Reading a helical minibinder against DjlA, one step at a time

The target is the N-terminal domain of the co-chaperone DjlA from Escherichia coli.

Target sequence: MRNQPALSAFTSEINAISATIIGQLDTNFKTGRRAALREIEDVKHDTREAEDVLDVAVAIAEADGEIEPEERKVLEEIAGVLGLRLENYL

Starting binder sequence: QKRTLEEKLERARAKREELMEVAADLLEEVEEAAEENGDGGEEIRRVYRFIRYAFIIFRFLTAVALVEVKEDEDDN

In silico complex, binder last:
């Protein structure tokens, strides 16, 4: 089992920082979508970090196989707020 | 191809497992680097920030799947 104490502390911190956005995505998708995209847009100022964020978004979307059309649309929105072209990261 | 709620939840579990594996590997790598280079607080902070975005993206992807299921069931 790898790094359970460090991962547990990390998970608590992630929940505290992101809980509002995640809760809105679960209860009012349009509001949560807007908040999530605004949060993701913050990374646009660091081009390397922005590329890394989009790479991980694609990896998460592909984790179970093909990217569904609805998931593809989410990836296009993320790429758009980052100023990147999704086709370059597929 | 129409997916049930149960199928979408199973796909979300696979995405979550991928995310947790990436996070654990990154945290392990940063802890090793900080040990060698002394106090690596800024690099650790960057890794936490990156993983925060990854969690938001994970929930965004899984939430859109749930909205699609609702729209398919509501034949207005």
């Amino acid at each position: 089992m790898r790094n359970q104490p460090a991962l547990s502390a990390f998970t608590s911190e992630i929940n505290a920082i992101s809980a509002t956005i995640i809760g809105q995505l679960d209860t009012n998708f349009k509001t949560g979508r807007r908040a999530a995209l605004r949060e993701i847009e913050d990374v646009k100022h660091d081009t390397r970090e922005a590329e890394d964020v989009l790479d991980v978004a694609v990896a998460i979307a592909e984790a179970d196989g093909e990217i569904e059309p609805e998931e593809r649309k989410v990836l296009e929105e993320i790429a758009g707020v980052l100023g990147l072209r999704l086709e370059n990261y597929l | 191809q129409k997916r049930t709620l149960e199928e979408k939840l199973e796909r979300a579990r696979a995405k979550r497992e991928e995310l947790m594996e990436v996070a654990a590997d990154l945290l392990e790598e940063v802890e090793e680097a900080a040990e060698e280079n002394g106090d690596g607080g800024e690099e650790i902070r960057r890794v936490y920030r990156f993983i925060r975005y990854a969690f938001i993206i994970f929930r965004f992807l899984t939430a859109v799947a749930l909205v699609e299921v609702k729209e398919d069931e509501d034949d207005n």

Every structure and every outcome described here is computed; nothing has been measured at the bench.

The first step takes the starting design as the reference and makes the edit R49L/I57M, both in the binder's second helix. The predicted effect is strongly negative, so the reference stays as it is. In the reference, the binder's R49 forms a salt bridge with target E49, and the binder's I57 rests against target A57 and I78. With both edits in place, the prediction no longer settles on a clear way of docking, so the new contacts can't be read. Leucine has no charge with which to answer E49, which may contribute, but the two edits came together and the share of each is unknown.

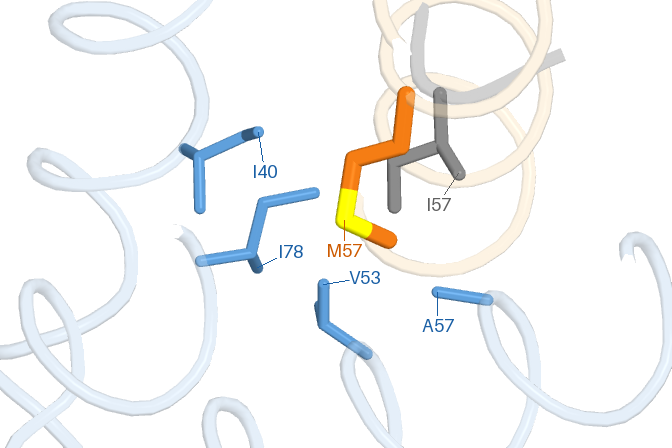
Close-up of I57M, with the old side chain gray, the new one orange and the target's I40, V53, A57 and I78 blue. In every panel, a dashed line is a polar contact in that particular model; the text goes by what most predictions agree on, which may be fewer bonds.

The next step makes the single edit E18K, in the binder's first helix. The predicted effect is positive, and the design with K18 becomes the reference. Before the edit, the binder's E18 touches only target A63. Afterward, K18 lies against A59, I60 and A63 of the target. A likely reason is length: lysine has a longer nonpolar stretch than glutamate, enough to cover more of this small, greasy patch.

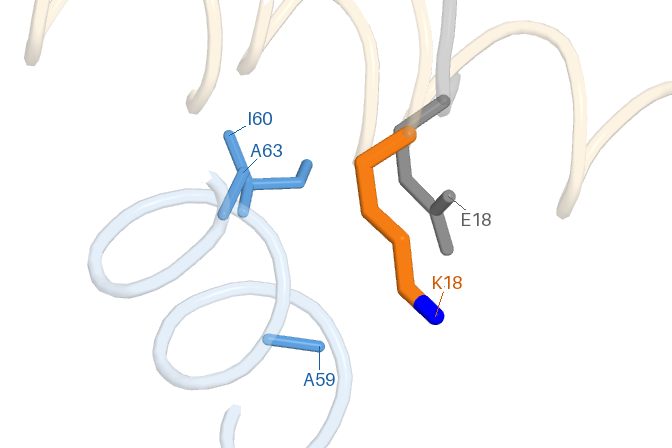
Close-up of E18K, with the target's A59, I60 and A63.

Now F55M is tried, in the second helix. The predicted effect is neutral, and the reference is kept. The binder's F55 contacts target I22, and M55 contacts the same residue. Both side chains are large and nonpolar, which probably explains why the exchange matters so little. A few neighboring contacts come and go, among them those of the binder's Y48 and R52 with target I14, without a visible effect on the outcome.

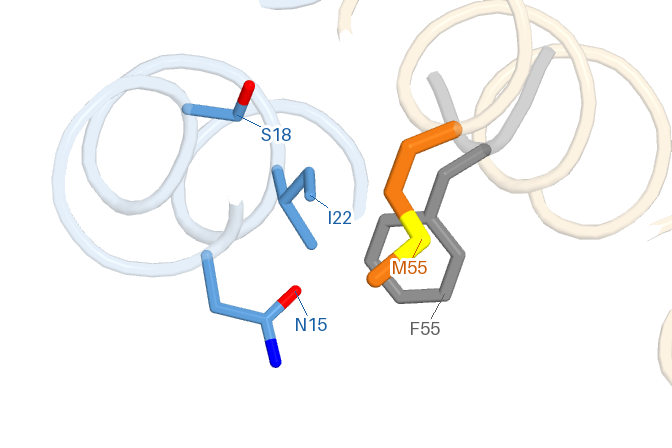
Close-up of F55M, with the target's N15, S18 and I22.

The following step is the edit L61P/E68D, again in the second helix. Its predicted effect is strongly negative, and the reference does not change. L61 of the binder sits against target I60, A61, E71 and V74, while the binder's E68 lies close to target E70. After the edit no dependable docked arrangement emerges, so neither new side chain can be assigned contacts. Proline is known to disrupt helices, and position 61 is inside one, so P61 is the natural suspect. Still, E68D was present too, and this step can't separate them.

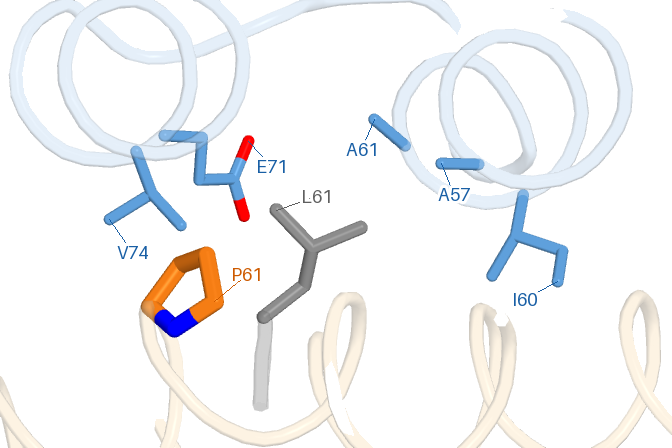
Close-up of L61P, with the target's A57, I60, A61, E71 and V74.

A54M/L61F comes next, both changes in the second helix. Here too the predicted effect is strongly negative, and the reference carries on unchanged. The binder's A54 is a small residue against target V56, and L61 has the four contacts just described. Both replacements are bulkier than what they replace, and once more the prediction gives no docking that can be trusted. Extra bulk in a closely fitted region may be the trouble, though which of the two edits causes it remains open.

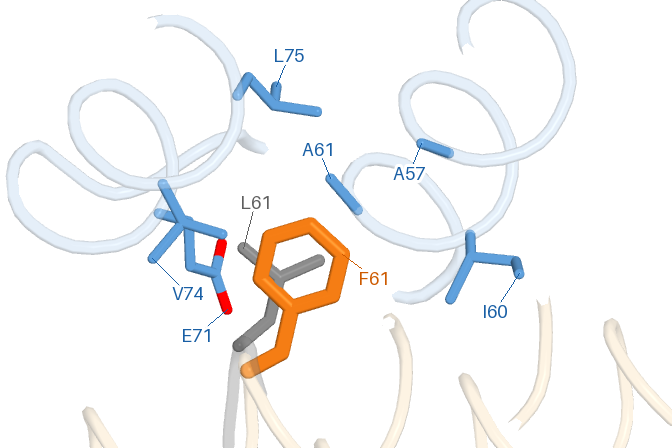
Close-up of L61F, with the target's I60, A61, E71, V74 and L75 among the residues drawn.

The next edit is A14G/Y48R, one change in each helix. The predicted effect is negative, and the reference stays. The binder's A14 rests on target D64; G14 makes only a faint contact with A63. The binder's Y48 packs against target L7, F10 and I14. R48 keeps F10 and adds a salt bridge with target E13, but loses L7 and I14. The new charge pairing evidently doesn't make up for what the combined edit costs. One plausible reason is the loss of nonpolar contact at position 48, with the caution that A14G was made at the same time.

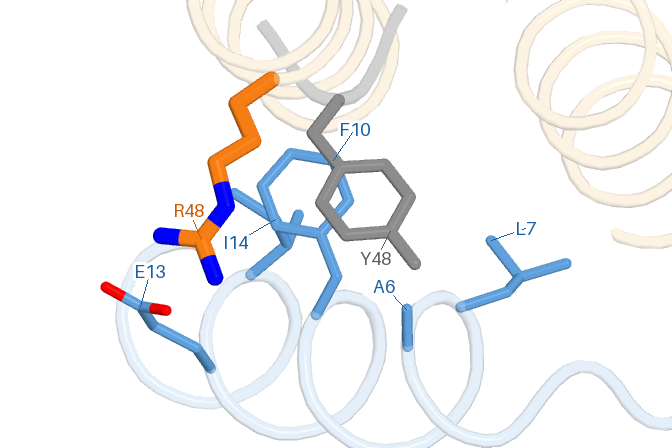
Close-up of Y48R, with the target's A6, L7, F10, E13 and I14.

E31N/F50L follows, with N31 in the first helix and L50 in the second. The predicted effect is positive, and the reference now carries L50 and N31 as well as K18. The binder's position 31 has no lasting contact with the target before or after. At position 50, leucine touches the same target residues as phenylalanine did: D52, V53 and V56. Elsewhere, the binder's E43 gains a salt bridge with target R48, while K15 gains contact with A63 and gives up a hydrogen bond to the backbone of A61. These contacts don't explain the improvement, and the credit can't be divided between the two edits.

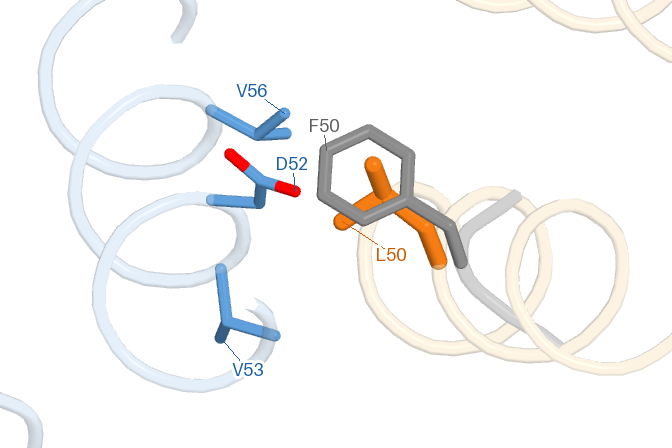
Close-up of F50L, with the target's D52, V53 and V56.

Next comes R11H/R59T, one change in each helix. The predicted effect is negative, and the reference remains. The binder's R11 lies in an acidic area, with salt bridges to target D64, E66, E68 and E71. H11 keeps only D64, through a hydrogen bond and packing. The binder's R59 forms a salt bridge with target D26; T59 instead hydrogen-bonds to S18 and touches S18 and I21. Both edits give up salt bridges to acidic target residues, which probably accounts for at least part of the loss. How much belongs to each is unresolved.

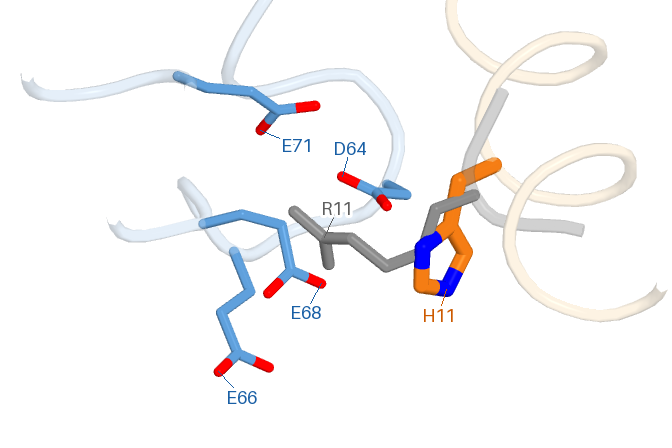
Close-up of R11H, with the target's D64, E66, E68 and E71.

Y53L/A65V is the next edit, both in the second helix. Its predicted effect is neutral, so the reference is left alone. The binder's Y53 packs on target E39, I40, V43 and V53, and its side chain hydrogen-bonds to the backbone of E39. L53 loses that hydrogen bond and the contact with V53 but still covers E39, I40 and V43. At position 65, alanine only brushes E70, and valine only brushes E68 and E71. The nonpolar cover that leucine retains may be enough to hold the outcome level.

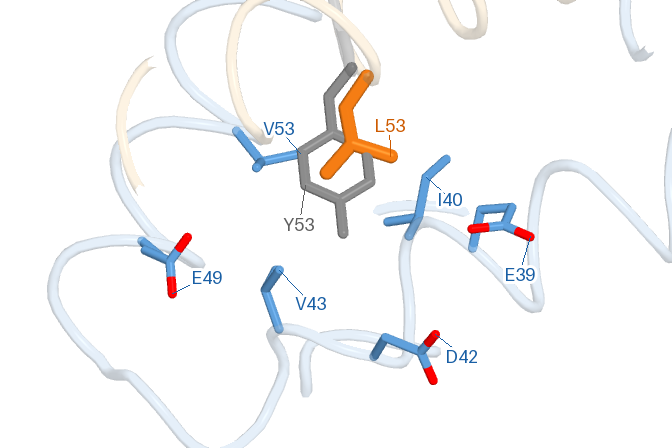
Close-up of Y53L, with the target's E39, I40, D42, V43, E49 and V53.

The next step applies L50E/L61M to the second helix. The predicted effect is strongly negative, and the reference holds. Where the binder's L50 lies against D52, V53 and V56, E50 touches only D52, and does so with a like charge. M61 keeps A61, E71 and V74, loses I60 and picks up L75. An acid beside another acid, in place of a nonpolar side chain, is a reasonable explanation for much of the damage, but L61M can't be cleared, since it was not tried alone.

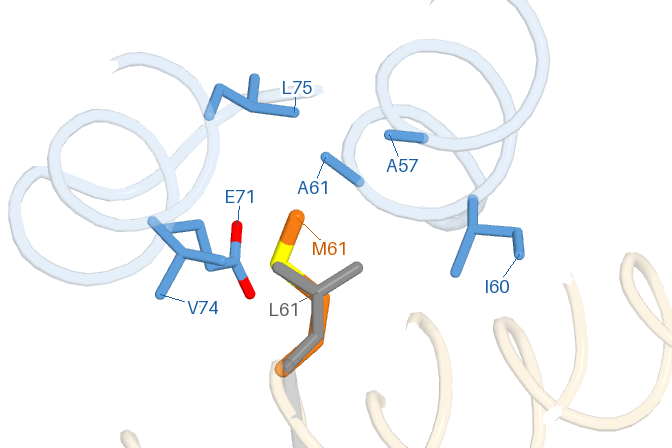
Close-up of L61M, with the target's I60, A61, E71, V74 and L75 among the residues drawn.

L61H/A63I is then tried, also in the second helix. The predicted effect is strongly negative, and nothing is carried forward. In the reference, the binder's L61 packs on I60, A61, E71 and V74, and its A63 on F29. With the edit in place the docking is too uncertain to interpret. Histidine is more polar than leucine and isoleucine is larger than alanine, so either change could disturb a nonpolar contact; the step doesn't say which one does.

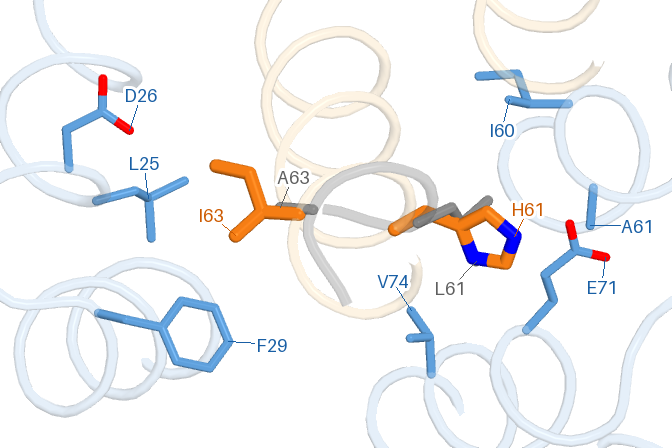
Close-up of L61H and A63I, with the target's F29, I60, A61, E71 and V74 among the residues drawn.

R11K/R46S is next, with one change in each helix. The predicted effect is neutral, and the reference stands. K11 keeps the salt bridges to target D64 and E68 but loses those to E66 and E71. The binder's R46 has a salt bridge with target D46 but also sits near the like-charged R48; S46 replaces these with a hydrogen bond to E49. Since lysine keeps the positive charge at position 11, the acidic area is still answered, which may be why little changes.

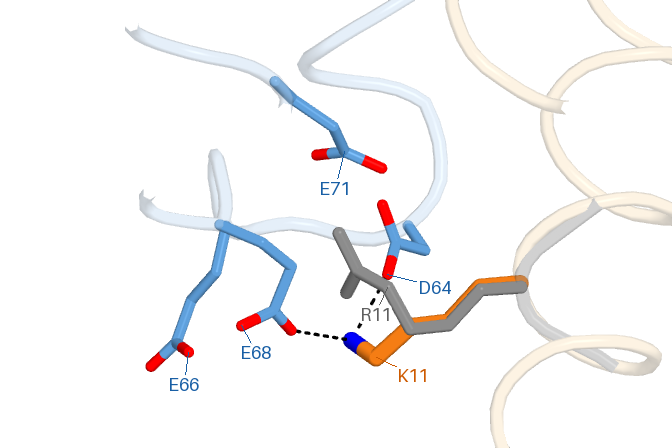
Close-up of R11K, with the target's D64, E66, E68 and E71.

The next edit is Q1S/R52K, the first position in the loop at the start of the chain and the second in the second helix. The predicted effect is positive, and S1 and K52 join the reference. Q1 of the binder has no lasting contact, and S1 comes only lightly against target E68 and E70. At position 52, the salt bridge with target E39 survives the change from arginine to lysine; contact with I17 is exchanged for contact with I14 and closer packing on E39. These are small shifts. They show that lysine can do arginine's job here, but they don't explain the gain or assign it to either edit.

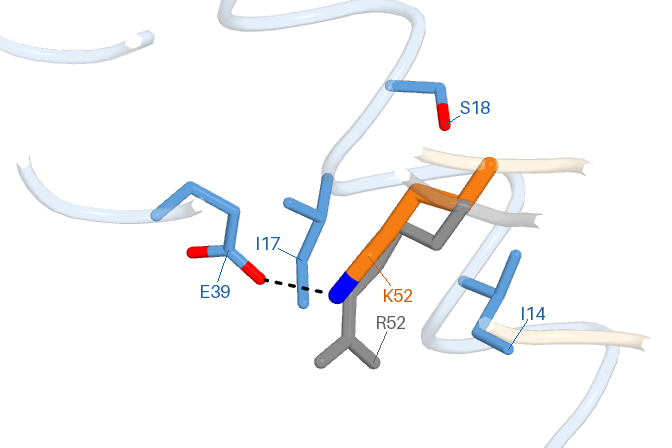
Close-up of R52K, with the target's I14, I17, S18 and E39.

V22I/F55H follows, one change in each helix. The predicted effect is neutral, and the reference is retained. The binder's V22 packs on target V56, and the slightly larger I22 adds I60. F55 in this reference only grazes I22 of the target, whereas H55 packs on it. The binder's R59 loses its contact with L25. The modest gains in contact bring no predicted benefit, a reminder that more touching isn't automatically better.

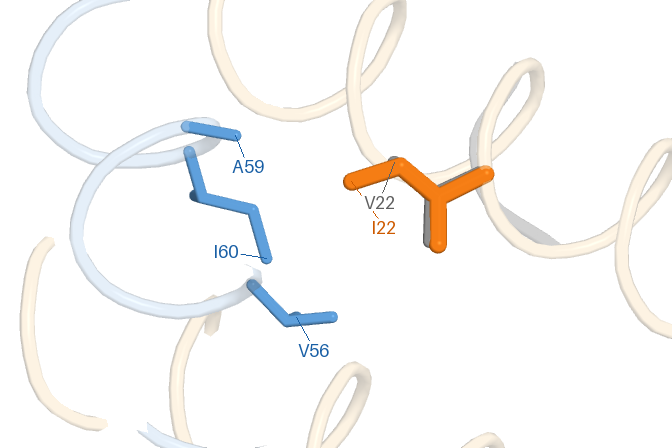
Close-up of V22I, made together with F55H, with the target's V56, A59 and I60.

V22I is now made alone. Again the predicted effect is neutral, and the reference is unchanged. I22 touches the same two target residues, V56 and I60, while the binder's K15 loses A63 and its I56 loses S18. Valine and isoleucine are both nonpolar and similar in shape, so the result is unsurprising. It also suggests that F55H, in the step before, was doing neither much good nor much harm.

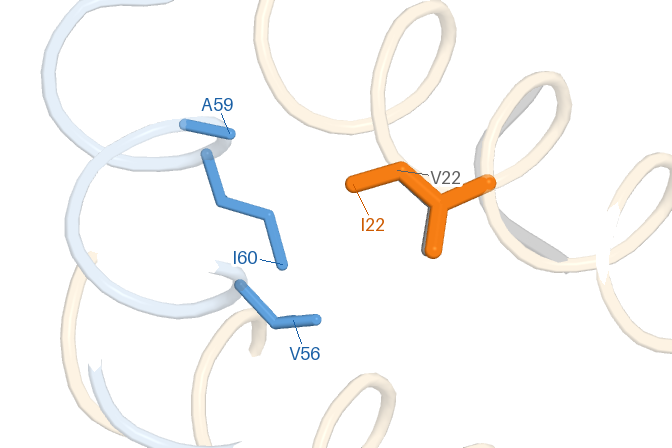
Close-up of V22I, made alone, with the target's V56, A59 and I60.

Next is I44F/F60D, both in the second helix. The predicted effect is strongly negative, and the reference stays in place. The binder's F60 fills a nonpolar region, against L25, F29, R33, A36, L37 and V74 of the target. D60 is left with slight contact to R33 and V74. The binder's I44 packs on target L7, while F44 finds no stable partner. The whole binder also shifts, so some changes reflect the new placement. A small charged side chain is a poor match for so greasy a region, which makes F60D the likelier cause, though not a proven one.

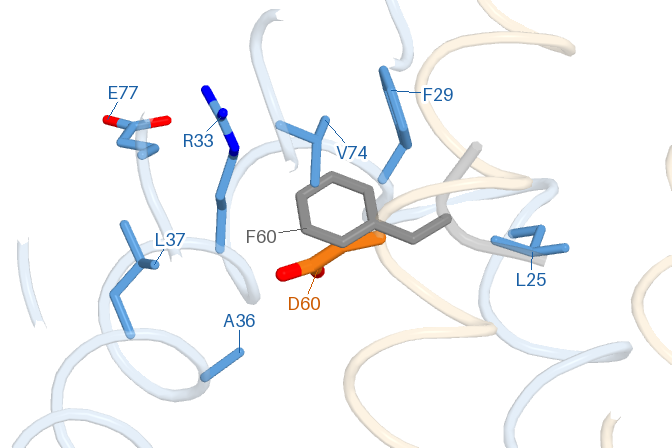
Close-up of F60D, with the target's L25, F29, R33, A36, L37 and V74 among the residues drawn.

R11H/Y48K comes next, one change in each helix. The predicted effect is negative, and the reference is kept. H11 still packs on target D64 and E68 and hydrogen-bonds to D64, but the salt bridges of R11 are gone. K48 holds on to F10 and gains a salt bridge with E13, while losing L7 and T11. Weaker charge pairing at 11 and reduced packing at 48 could both contribute, and the step doesn't weigh them.

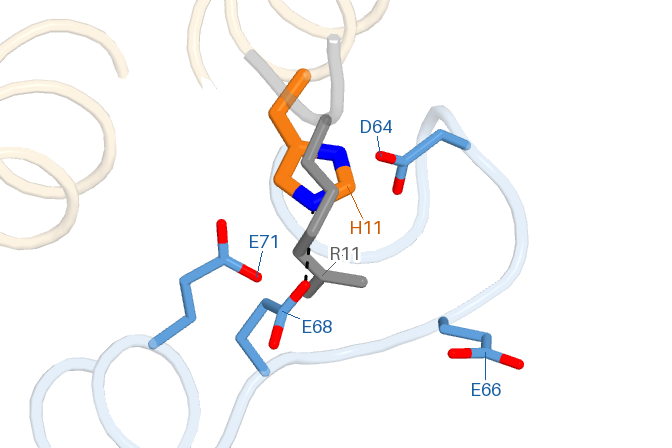
Close-up of R11H, made together with Y48K, with the target's D64, E66, E68 and E71.

The step after that is K15Q/Y48K, again one change in each helix. The predicted effect is negative, and the reference is not replaced. The binder's K15 packs on I60, A61 and A63 and forms a salt bridge with E71. Q15 keeps I60 and hydrogen-bonds to E71 and to the backbone of A61, but, being uncharged, can't form the salt bridge. K48 makes the same trade as before: E13 gained, L7 and T11 lost. Either loss may matter.

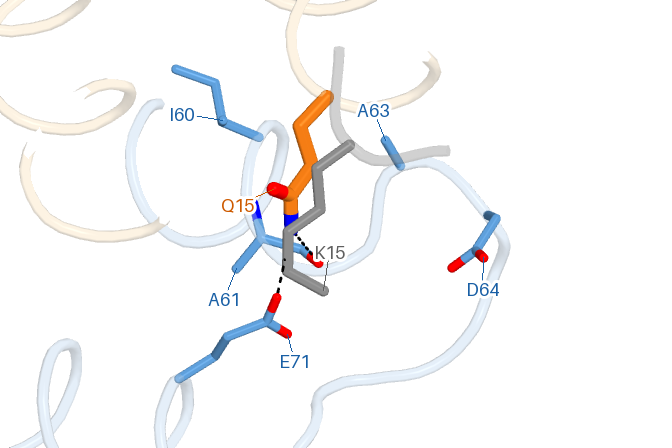
Close-up of K15Q, with the target's I60, A61, A63, D64 and E71.

No further edit follows, so the reference is the final design. It carries Q1S, E18K, E31N, F50L and R52K, and its predicted improvement over the starting design is large.

Final binder sequence: SKRTLEEKLERARAKREKLMEVAADLLEEVNEAAEENGDGGEEIRRVYRLIKYAFIIFRFLTAVALVEVKEDEDDN

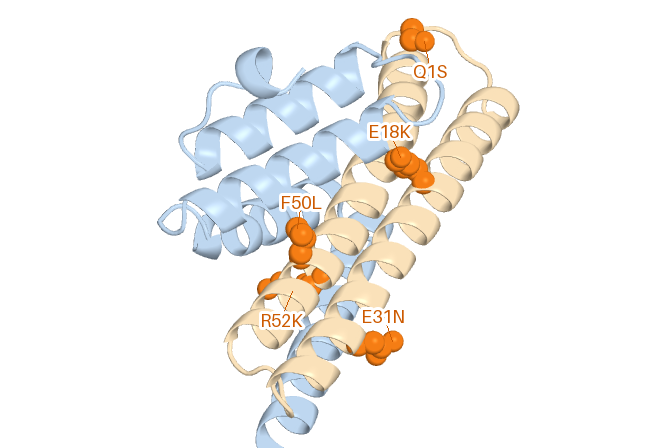
The whole final complex, target pale blue and binder pale orange, with the side chains that differ from the start as orange spheres.

What does this target want from a binder? The predictions favor a nonpolar face on the second helix, flanked by positive charges that meet the target's acids. At position 60, a large nonpolar side chain suits the region around F29, L37 and V74, and an acid is best avoided. Position 61 favors leucine: proline, phenylalanine, methionine and histidine all appear in strongly negative steps, though each had a companion edit. Position 50 accepts leucine against V53 and V56, while an acid there sits badly beside D52. Position 48 favors tyrosine over arginine or lysine, whose salt bridge with E13 never rescues the outcome; here too, other edits were always present.

Around D64, E66, E68 and E71, the predictions favor a positive charge at position 11. Lysine seems able to stand in for arginine, whereas histidine appears only in negative steps, always with a partner. Lysine at 15 also fits this area, though the evidence against glutamine is shared with Y48K. Lysine at 18 has the clearest support, because E18K was made alone. At 52, lysine keeps the pairing with E39, and at 59 arginine pairs with D26, although the cost of losing that pairing was not isolated.

Some positions are forgiving. Position 22 takes valine or isoleucine, and 55 takes phenylalanine or methionine, with histidine apparently tolerated as well. Leucine at 53 is neutral alongside A65V. Such places offer freedom to adjust other properties of the binder. The main things to avoid are acids facing the target's acids, charge in the nonpolar region, and the assumption that a new salt bridge will pay for lost packing.